# A minibinder for the molybdopterin synthase sulfur carrier subunit

The target is the molybdopterin synthase sulfur carrier subunit from Betaproteobacteria.

Target sequence: MRKGSKMIKVLFFGPVAERIGGNALQVEHRPGICLQDVRDELAAQYPQAFEIVCFAAANGEHVRDMSLPLADNSEVAFMARFSGG

Starting binder: SARARFQQFLGRAFIQVARGFSLEELRNLTVEQFIEKARRLGKPEEDIQLGAILREELLKGEPEALERWFRKARAQ

A model of the two together, with the target as the first chain:
Amino acid sequence: MRKGSKMIKVLFFGPVAERIGGNALQVEHRPGICLQDVRDELAAQYPQAFEIVCFAAANGEHVRDMSLPLADNSEVAFMARFSGG
Amino acid sequence: SARARFQQFLGRAFIQVARGFSLEELRNLTVEQFIEKARRLGKPEEDIQLGAILREELLKGEPEALERWFRKARAQ
Repeated sequence: MRKGSKMIKVLFFGPVAERIGGNALQVEHRPGICLQDVRDELAAQYPQAFEIVCFAAANGEHVRDMSLPLADNSEVAFMARFSGG
Repeated sequence: SARARFQQFLGRAFIQVARGFSLEELRNLTVEQFIEKARRLGKPEEDIQLGAILREELLKGEPEALERWFRKARAQ
């Protein structure tokens, strides 16, 4: 049996997914990790994708507080807004 | 799956916005026209943007996917 890998699943939609070049990534879960940490780690790897990110969601809910702690096996999404509106 | 759960999240916003649209409009409006009409209907901006994300994803997929979500909006 594989030891229980601790992961956060990160999903992308629309223009963010295009700039990532894919629909999903995984980030290692560690104690104390928050949504901002996930965003910062991925933005370092994909700066052009994350410059357009406008919305974040966790576990099926919109999240405005990026300090939200993430549990093991959390699911997060980063999205851009359409049009300047 | 995680993708399906996030489609349900976006779907709650889509359902609130789509009630004011015909299926023909949902299929054929540009994203800009969709947003403009949703604003005229007085929908909250957050719901408009999240609903537009789902609509654009559905338009890339099978034609039946958008119709299924349209029917969910009408059943509410």

All structures and binding effects described here are computed, and none has been tested experimentally.

## Helices 1 and 4 around the target's F13

The first step changes L to Q at position 10, in binder helix 1. The variant is likely to bind far less avidly than the baseline, the best design so far. L10 only grazes the target's F13 and M79, yet with glutamine no reliable binding arrangement emerges. Leucine may support the helix or exclude water from these nonpolar side chains.

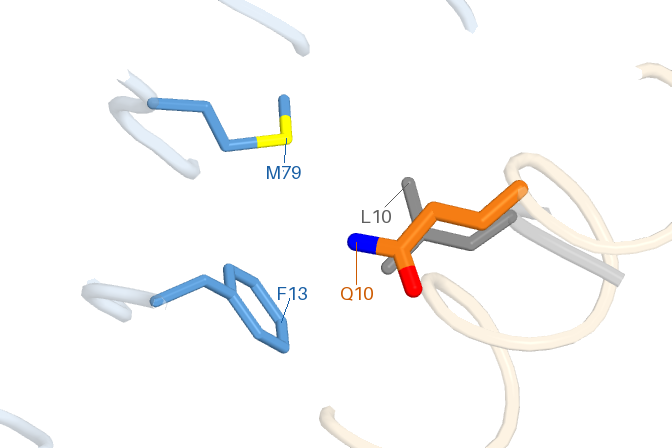
L to Q at position 10 near target F13 and M79, with the old side chain gray, the new one orange and target residues blue. Each close-up shows one of several predicted models, with close polar atoms joined by dashes; the description keeps to bonds found in a majority of the models.

In the model, R to Y at position 5 with E to L at position 57 leaves the binder much worse at binding. Tyrosine trades a salt bridge with target E75 for contact with N59 and G60, including a hydrogen bond to the N59 backbone. In helix 4, leucine still meets target F13 but cannot keep glutamate's hydrogen bond to the G14 backbone. Either loss could matter.

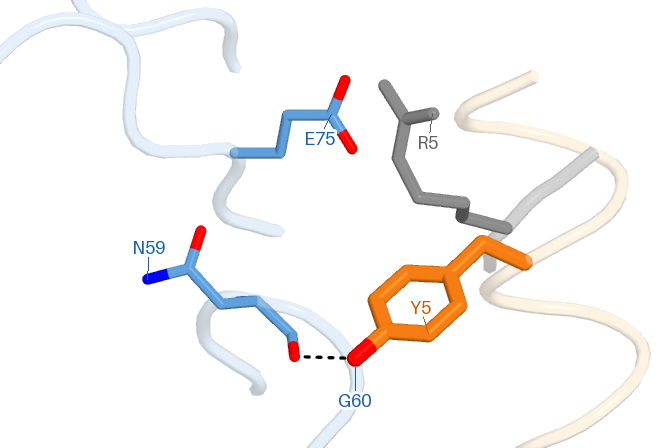
R to Y at position 5, with target N59, G60 and E75.

## The surface around the target's F55 and H62

The next replacement is L to F at position 50, in helix 4, and the predicted hold is tighter. Leucine makes no lasting contact, whereas phenylalanine lies against the target's F55 and H62. Its larger, flat ring probably fills space beside these aromatic side chains. This variant becomes the baseline.

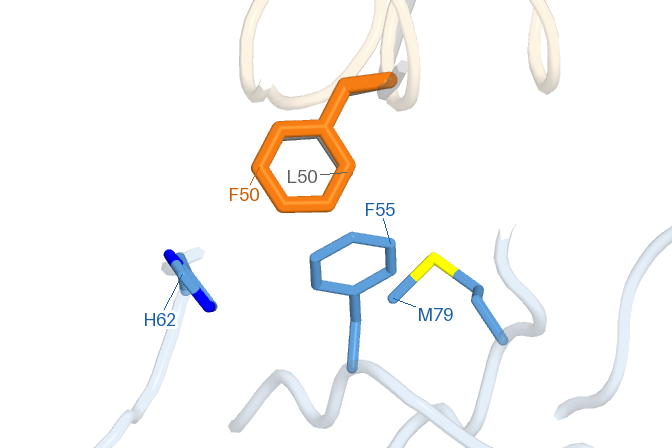
L to F at position 50, with target F55, H62 and M79.

A variant combining R to Q at position 3, I to K at position 35 and Q to E at position 49 is predicted to perform far worse than the baseline. It has no dependable placement on the target. Previously, binder R3 meets target L11, F13 and N23, and I35 in helix 3 covers F82 and G84. Binder Q49 touches F55 and R81 and hydrogen-bonds to the F82 backbone. New charges beside target F82 may be costly, but the three effects cannot be separated.

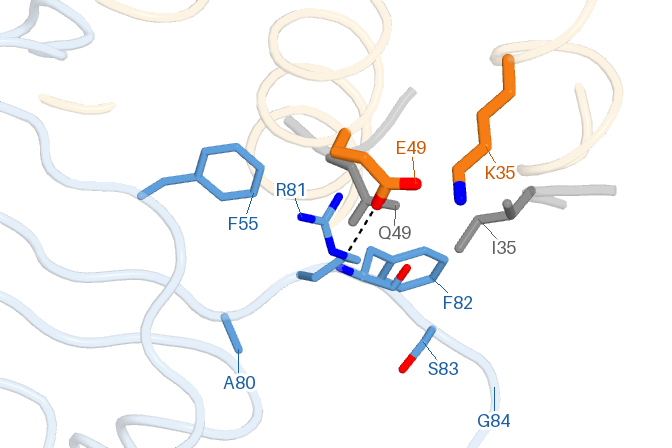
Q to E at position 49 and I to K at position 35, with target F55, R81, F82 and G84.

With Q to E at position 7 and F to M at position 9, both in helix 1, the modelled interaction is reinforced. Methionine keeps the ring's contacts with target G60, E61 and H62 and also reaches A57, perhaps because its flexible chain follows the surface better. E7 merely brushes target F13. Neither replacement earns the credit alone, and both enter the baseline.

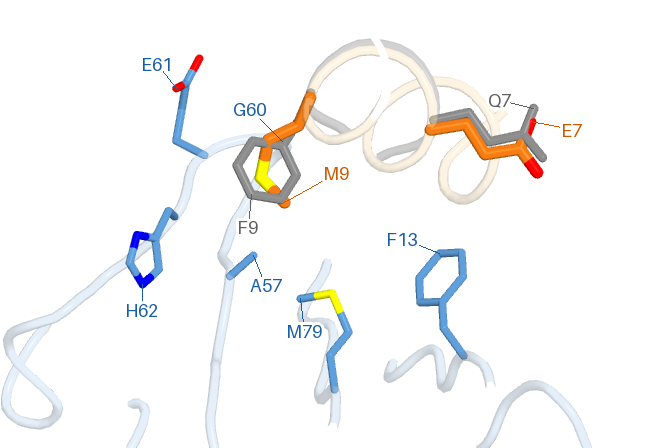
F to M at position 9 and Q to E at position 7, with target F13, A57, G60, E61 and H62.

The following step changes E to M at position 46, E to A at position 56 and E to M at position 57, all in helix 4. This variant is likely to bind much less avidly. M46 touches target F55 and H62 but gives up a hydrogen bond to H62 and a salt bridge with R64. A56 scarcely reaches target F82, and M57 loses the bond to the G14 backbone. The remaining nonpolar contacts apparently do not compensate.

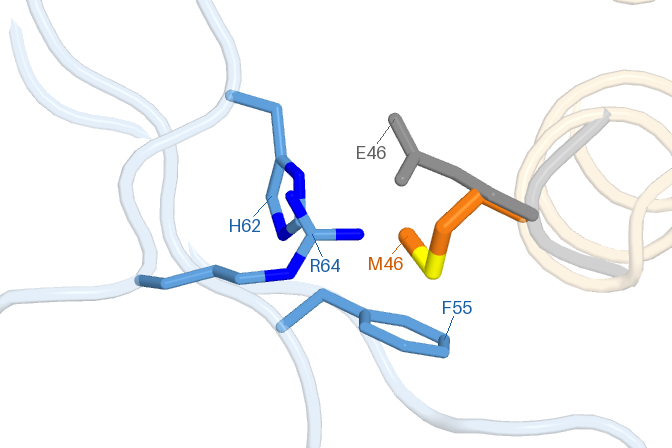
E to M at position 46, with target F55, H62 and R64.

## The F13, M79 and F82 patch and the binder behind it

In the model, I to F at position 53, in helix 4, makes the binder far worse at binding. Both side chains meet target F13, M79 and F82, but binder R3 now loses target L11 and binder E57 loses F13. The ring may be too bulky for this spot, displacing other parts of the interface.

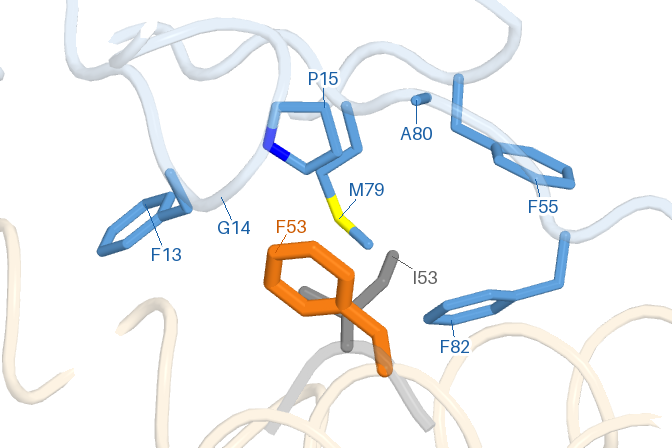
I to F at position 53, with target F13, M79 and F82.

Next come M to V at position 9, E to Q at position 46 and I to M at position 53. The predicted hold is much looser. The short valine retains only target G60, and helix 1 also loses contacts with L11 and N59. Q46 keeps the hydrogen bond to target H62 but not the salt bridge with R64. M53 preserves isoleucine's partners and adds target P15.

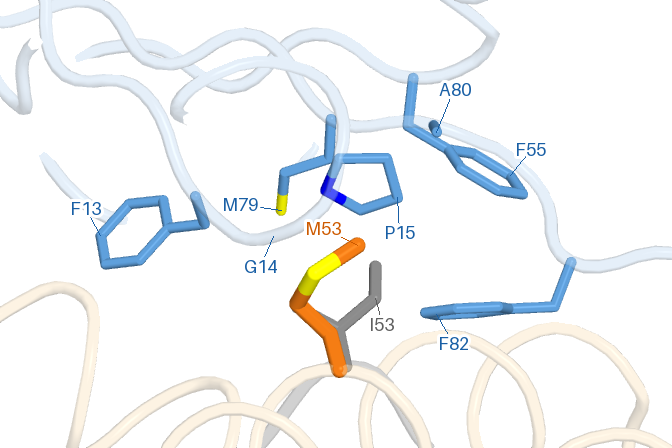
I to M at position 53 in the triple variant, with target F13, P15, M79 and F82.

Taken alone, I to M at position 53 is expected to perform worse than the baseline. It still touches target F13, M79 and F82, so the contacts do not explain the decline. Since phenylalanine also falls short, isoleucine's compact, branched shape probably matters. The larger drop in the preceding step suggests an added cost from position 9, position 46 or both.

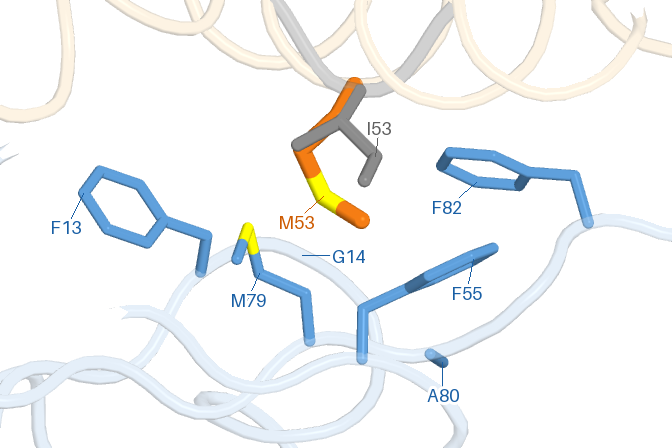
I to M at position 53 alone, with target F13, M79 and F82.

With F to Y at position 70, in helix 5, the computed interaction is essentially undisturbed. Neither ring engages the target, and the extra hydroxyl appears tolerated. The baseline keeps phenylalanine.

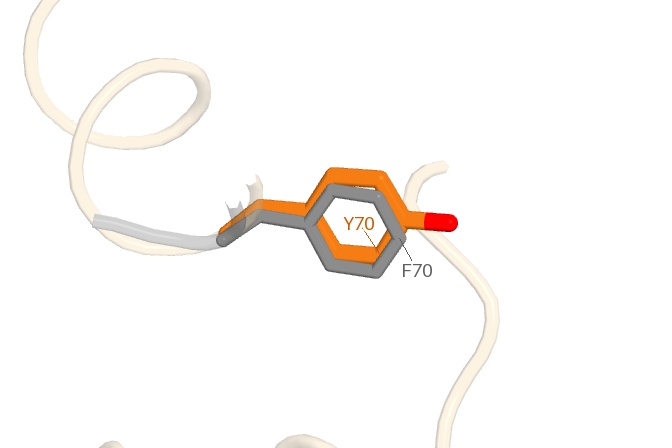
F to Y at position 70, with no target residue close enough to be drawn.

## The target's tail and the sheet beneath helix 1

A variant with E to S at position 32, E to L at position 45 and Q to I at position 49 is likely to bind far less avidly. Binder E32 touches target G84 and shares a backbone hydrogen bond with G85, whereas serine only skims S83. L45 gives up the salt bridge with target R81. I49 keeps target F55 but loses R81 and the bond to the F82 backbone. Together, these replacements seem to release the target's C-terminal tail.

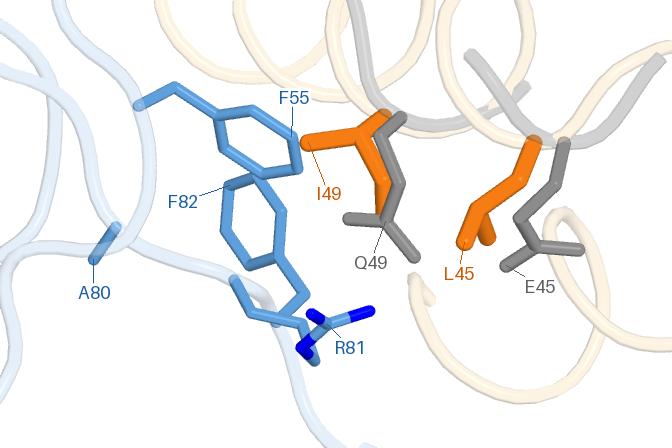
Q to I at position 49 and E to L at position 45, with target F55, R81 and F82.

In the model, F to N at position 6, R to Y at position 12 and R to Y at position 39 leave the binder much worse at binding. Binder F6 spreads across target L11, F13, A57 to G60 and E75 to A77, while asparagine reaches only L11. Y12 loses the salt bridge with target E61. Y39 exchanges a like-charge encounter with target R81 for a hydrogen bond. Removing the F6 ring is the likeliest cause, although it is not isolated.

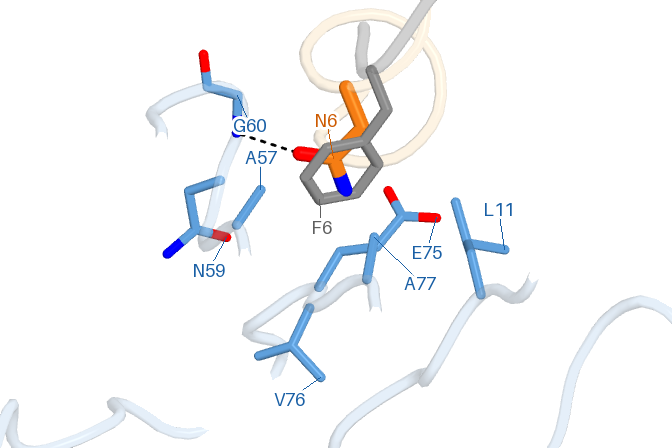
F to N at position 6, with target L11, A57, G60, E75 and A77.

The next step pairs F to Y at position 6 with L to K at position 10. The predicted hold is far looser, and the model finds no convincing complex. Tyrosine may bury a hydroxyl against the target's sheet, while lysine brings charge beside target F13. Because glutamine at position 10 is disruptive by itself, lysine alone might account for the result.

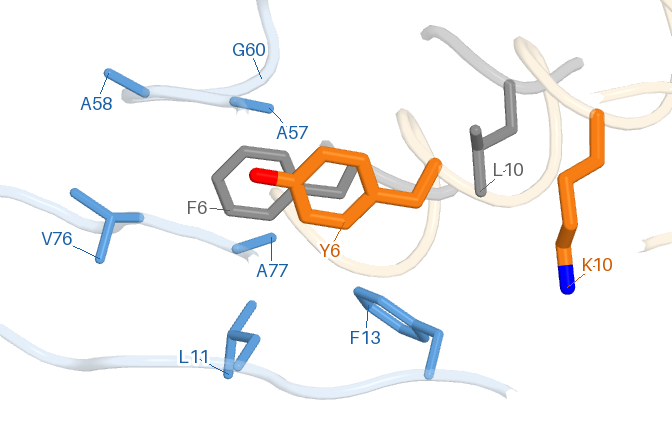
F to Y at position 6 and L to K at position 10, with target L11, F13, A57 and A77.

## The polar margins of the interface

The variant with E to D at position 45, E to T at position 46 and E to Q at position 56 is predicted to perform better than the baseline. D45 keeps the salt bridge with target R81, and Q56 still rests against F82. T46 gives up its bonds to target H62 and R64, so those bonds seem dispensable. The contacts do not explain the gain, and all three replacements are carried forward.

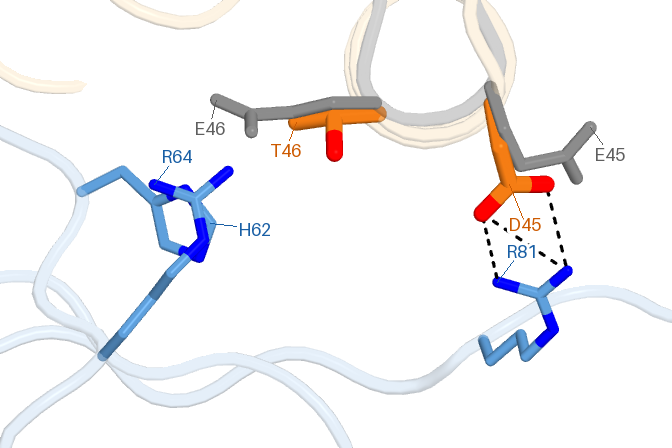
E to T at position 46 and E to D at position 45, with target H62, R64 and R81.

With R to T at position 5, the modelled interaction is about unchanged. Threonine loses the salt bridge with target E75 and the hydrogen bond to the N59 backbone, apparently at little cost. This suggests that the earlier decline with tyrosine here comes from its bulk or from the accompanying replacement at position 57. The baseline retains arginine.

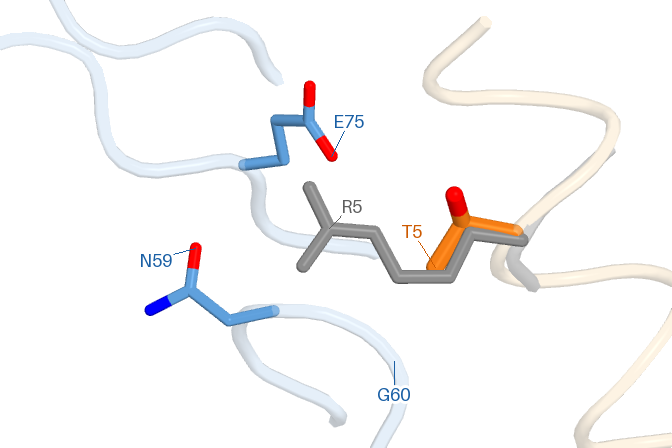
R to T at position 5, with target N59, G60 and E75.

The variant with Q to N at position 49 is likely to bind much less avidly. Asparagine keeps glutamine's partners and adds a hydrogen bond to the target's A80 backbone. However, binder D45 loses its salt bridge with R81, and binder E32 loses its bond to G85. The shorter side chain may draw the tail out of position.

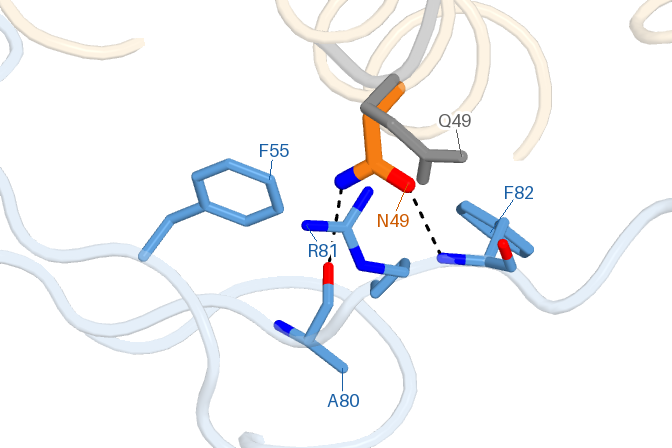
Q to N at position 49, with target F55, A80, R81 and F82.

## The target's F82 and F55 rings

In the model, A to V at position 52, in helix 4, leaves the binder no better or worse at binding. Both residues touch target F82. Binder E32 again loses its bond to G85, so that bond alone seems unimportant. Alanine stays.

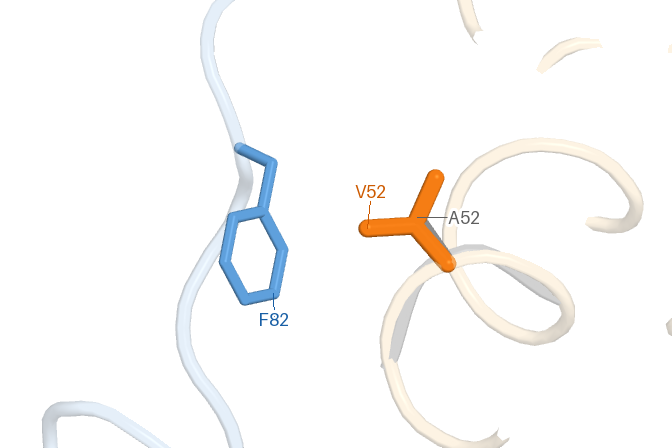
A to V at position 52, with target F82.

Another step combines E to Q at position 7, I to S at position 35 and A to D at position 52. The predicted hold is much looser. Position 7 remains in glancing contact with target F13. Serine abandons target F82 and G84, while aspartate sets a charge against F82. That ring probably needs more nonpolar surroundings, though neither replacement is tested alone.

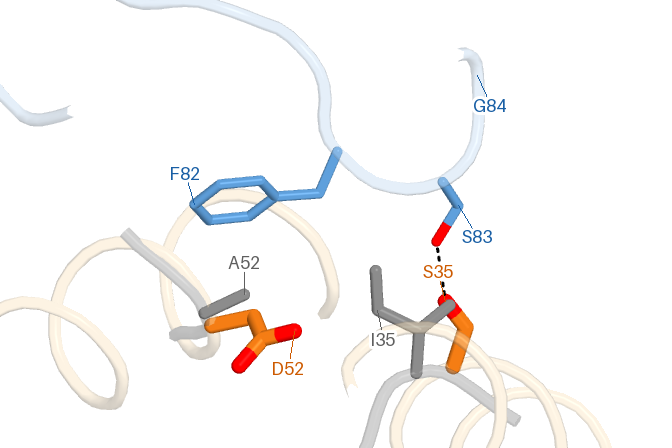
I to S at position 35 and A to D at position 52, with target F82, S83 and G84.

The variant with F to M at position 50 is expected to perform far worse than the baseline. Methionine keeps target H62 but loses F55. Leucine also misses F55, which supports the inference that this position needs the breadth of a ring.

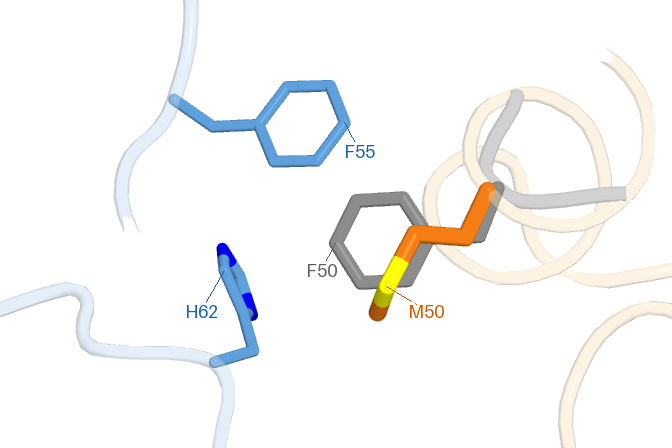
F to M at position 50, with target F55 and H62.

## What the target asks of a binder

The best design carries E7, M9, D45, T46, F50 and Q56, and is predicted to bind far better than the starting binder.

Final binder: SARARFEQMLGRAFIQVARGFSLEELRNLTVEQFIEKARRLGKPDTDIQFGAILRQELLKGEPEALERWFRKARAQ

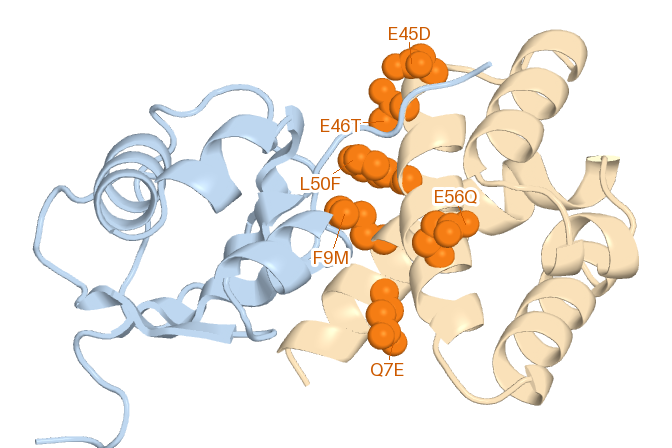
The final complex, with the target pale blue, the binder pale orange and side chains that differ from the start as orange spheres.

The predictions favor closely fitted nonpolar side chains at the center. In binder helix 1, F6 covers the target's sheet, M9 reaches A57 and H62, and L10 adjoins F13. In helix 4, aromatic F50 spans target F55 and H62, and branched I53 fits among F13, M79 and F82. Binder V31, I35 and a small nonpolar residue at position 52 surround target F82.

Among polar residues, the predictions favor glutamine at binder position 49 for the target's F82 backbone. With less direct evidence, they also favor an acid at position 45 for target R81 and glutamate at position 57 for the G14 backbone. Positions 5, 46 and 70 allow some variation. The replacements to avoid are those that put polar groups at positions 6, 10 or 35, add charge at position 52, shorten Q49, remove the F50 ring or reshape I53.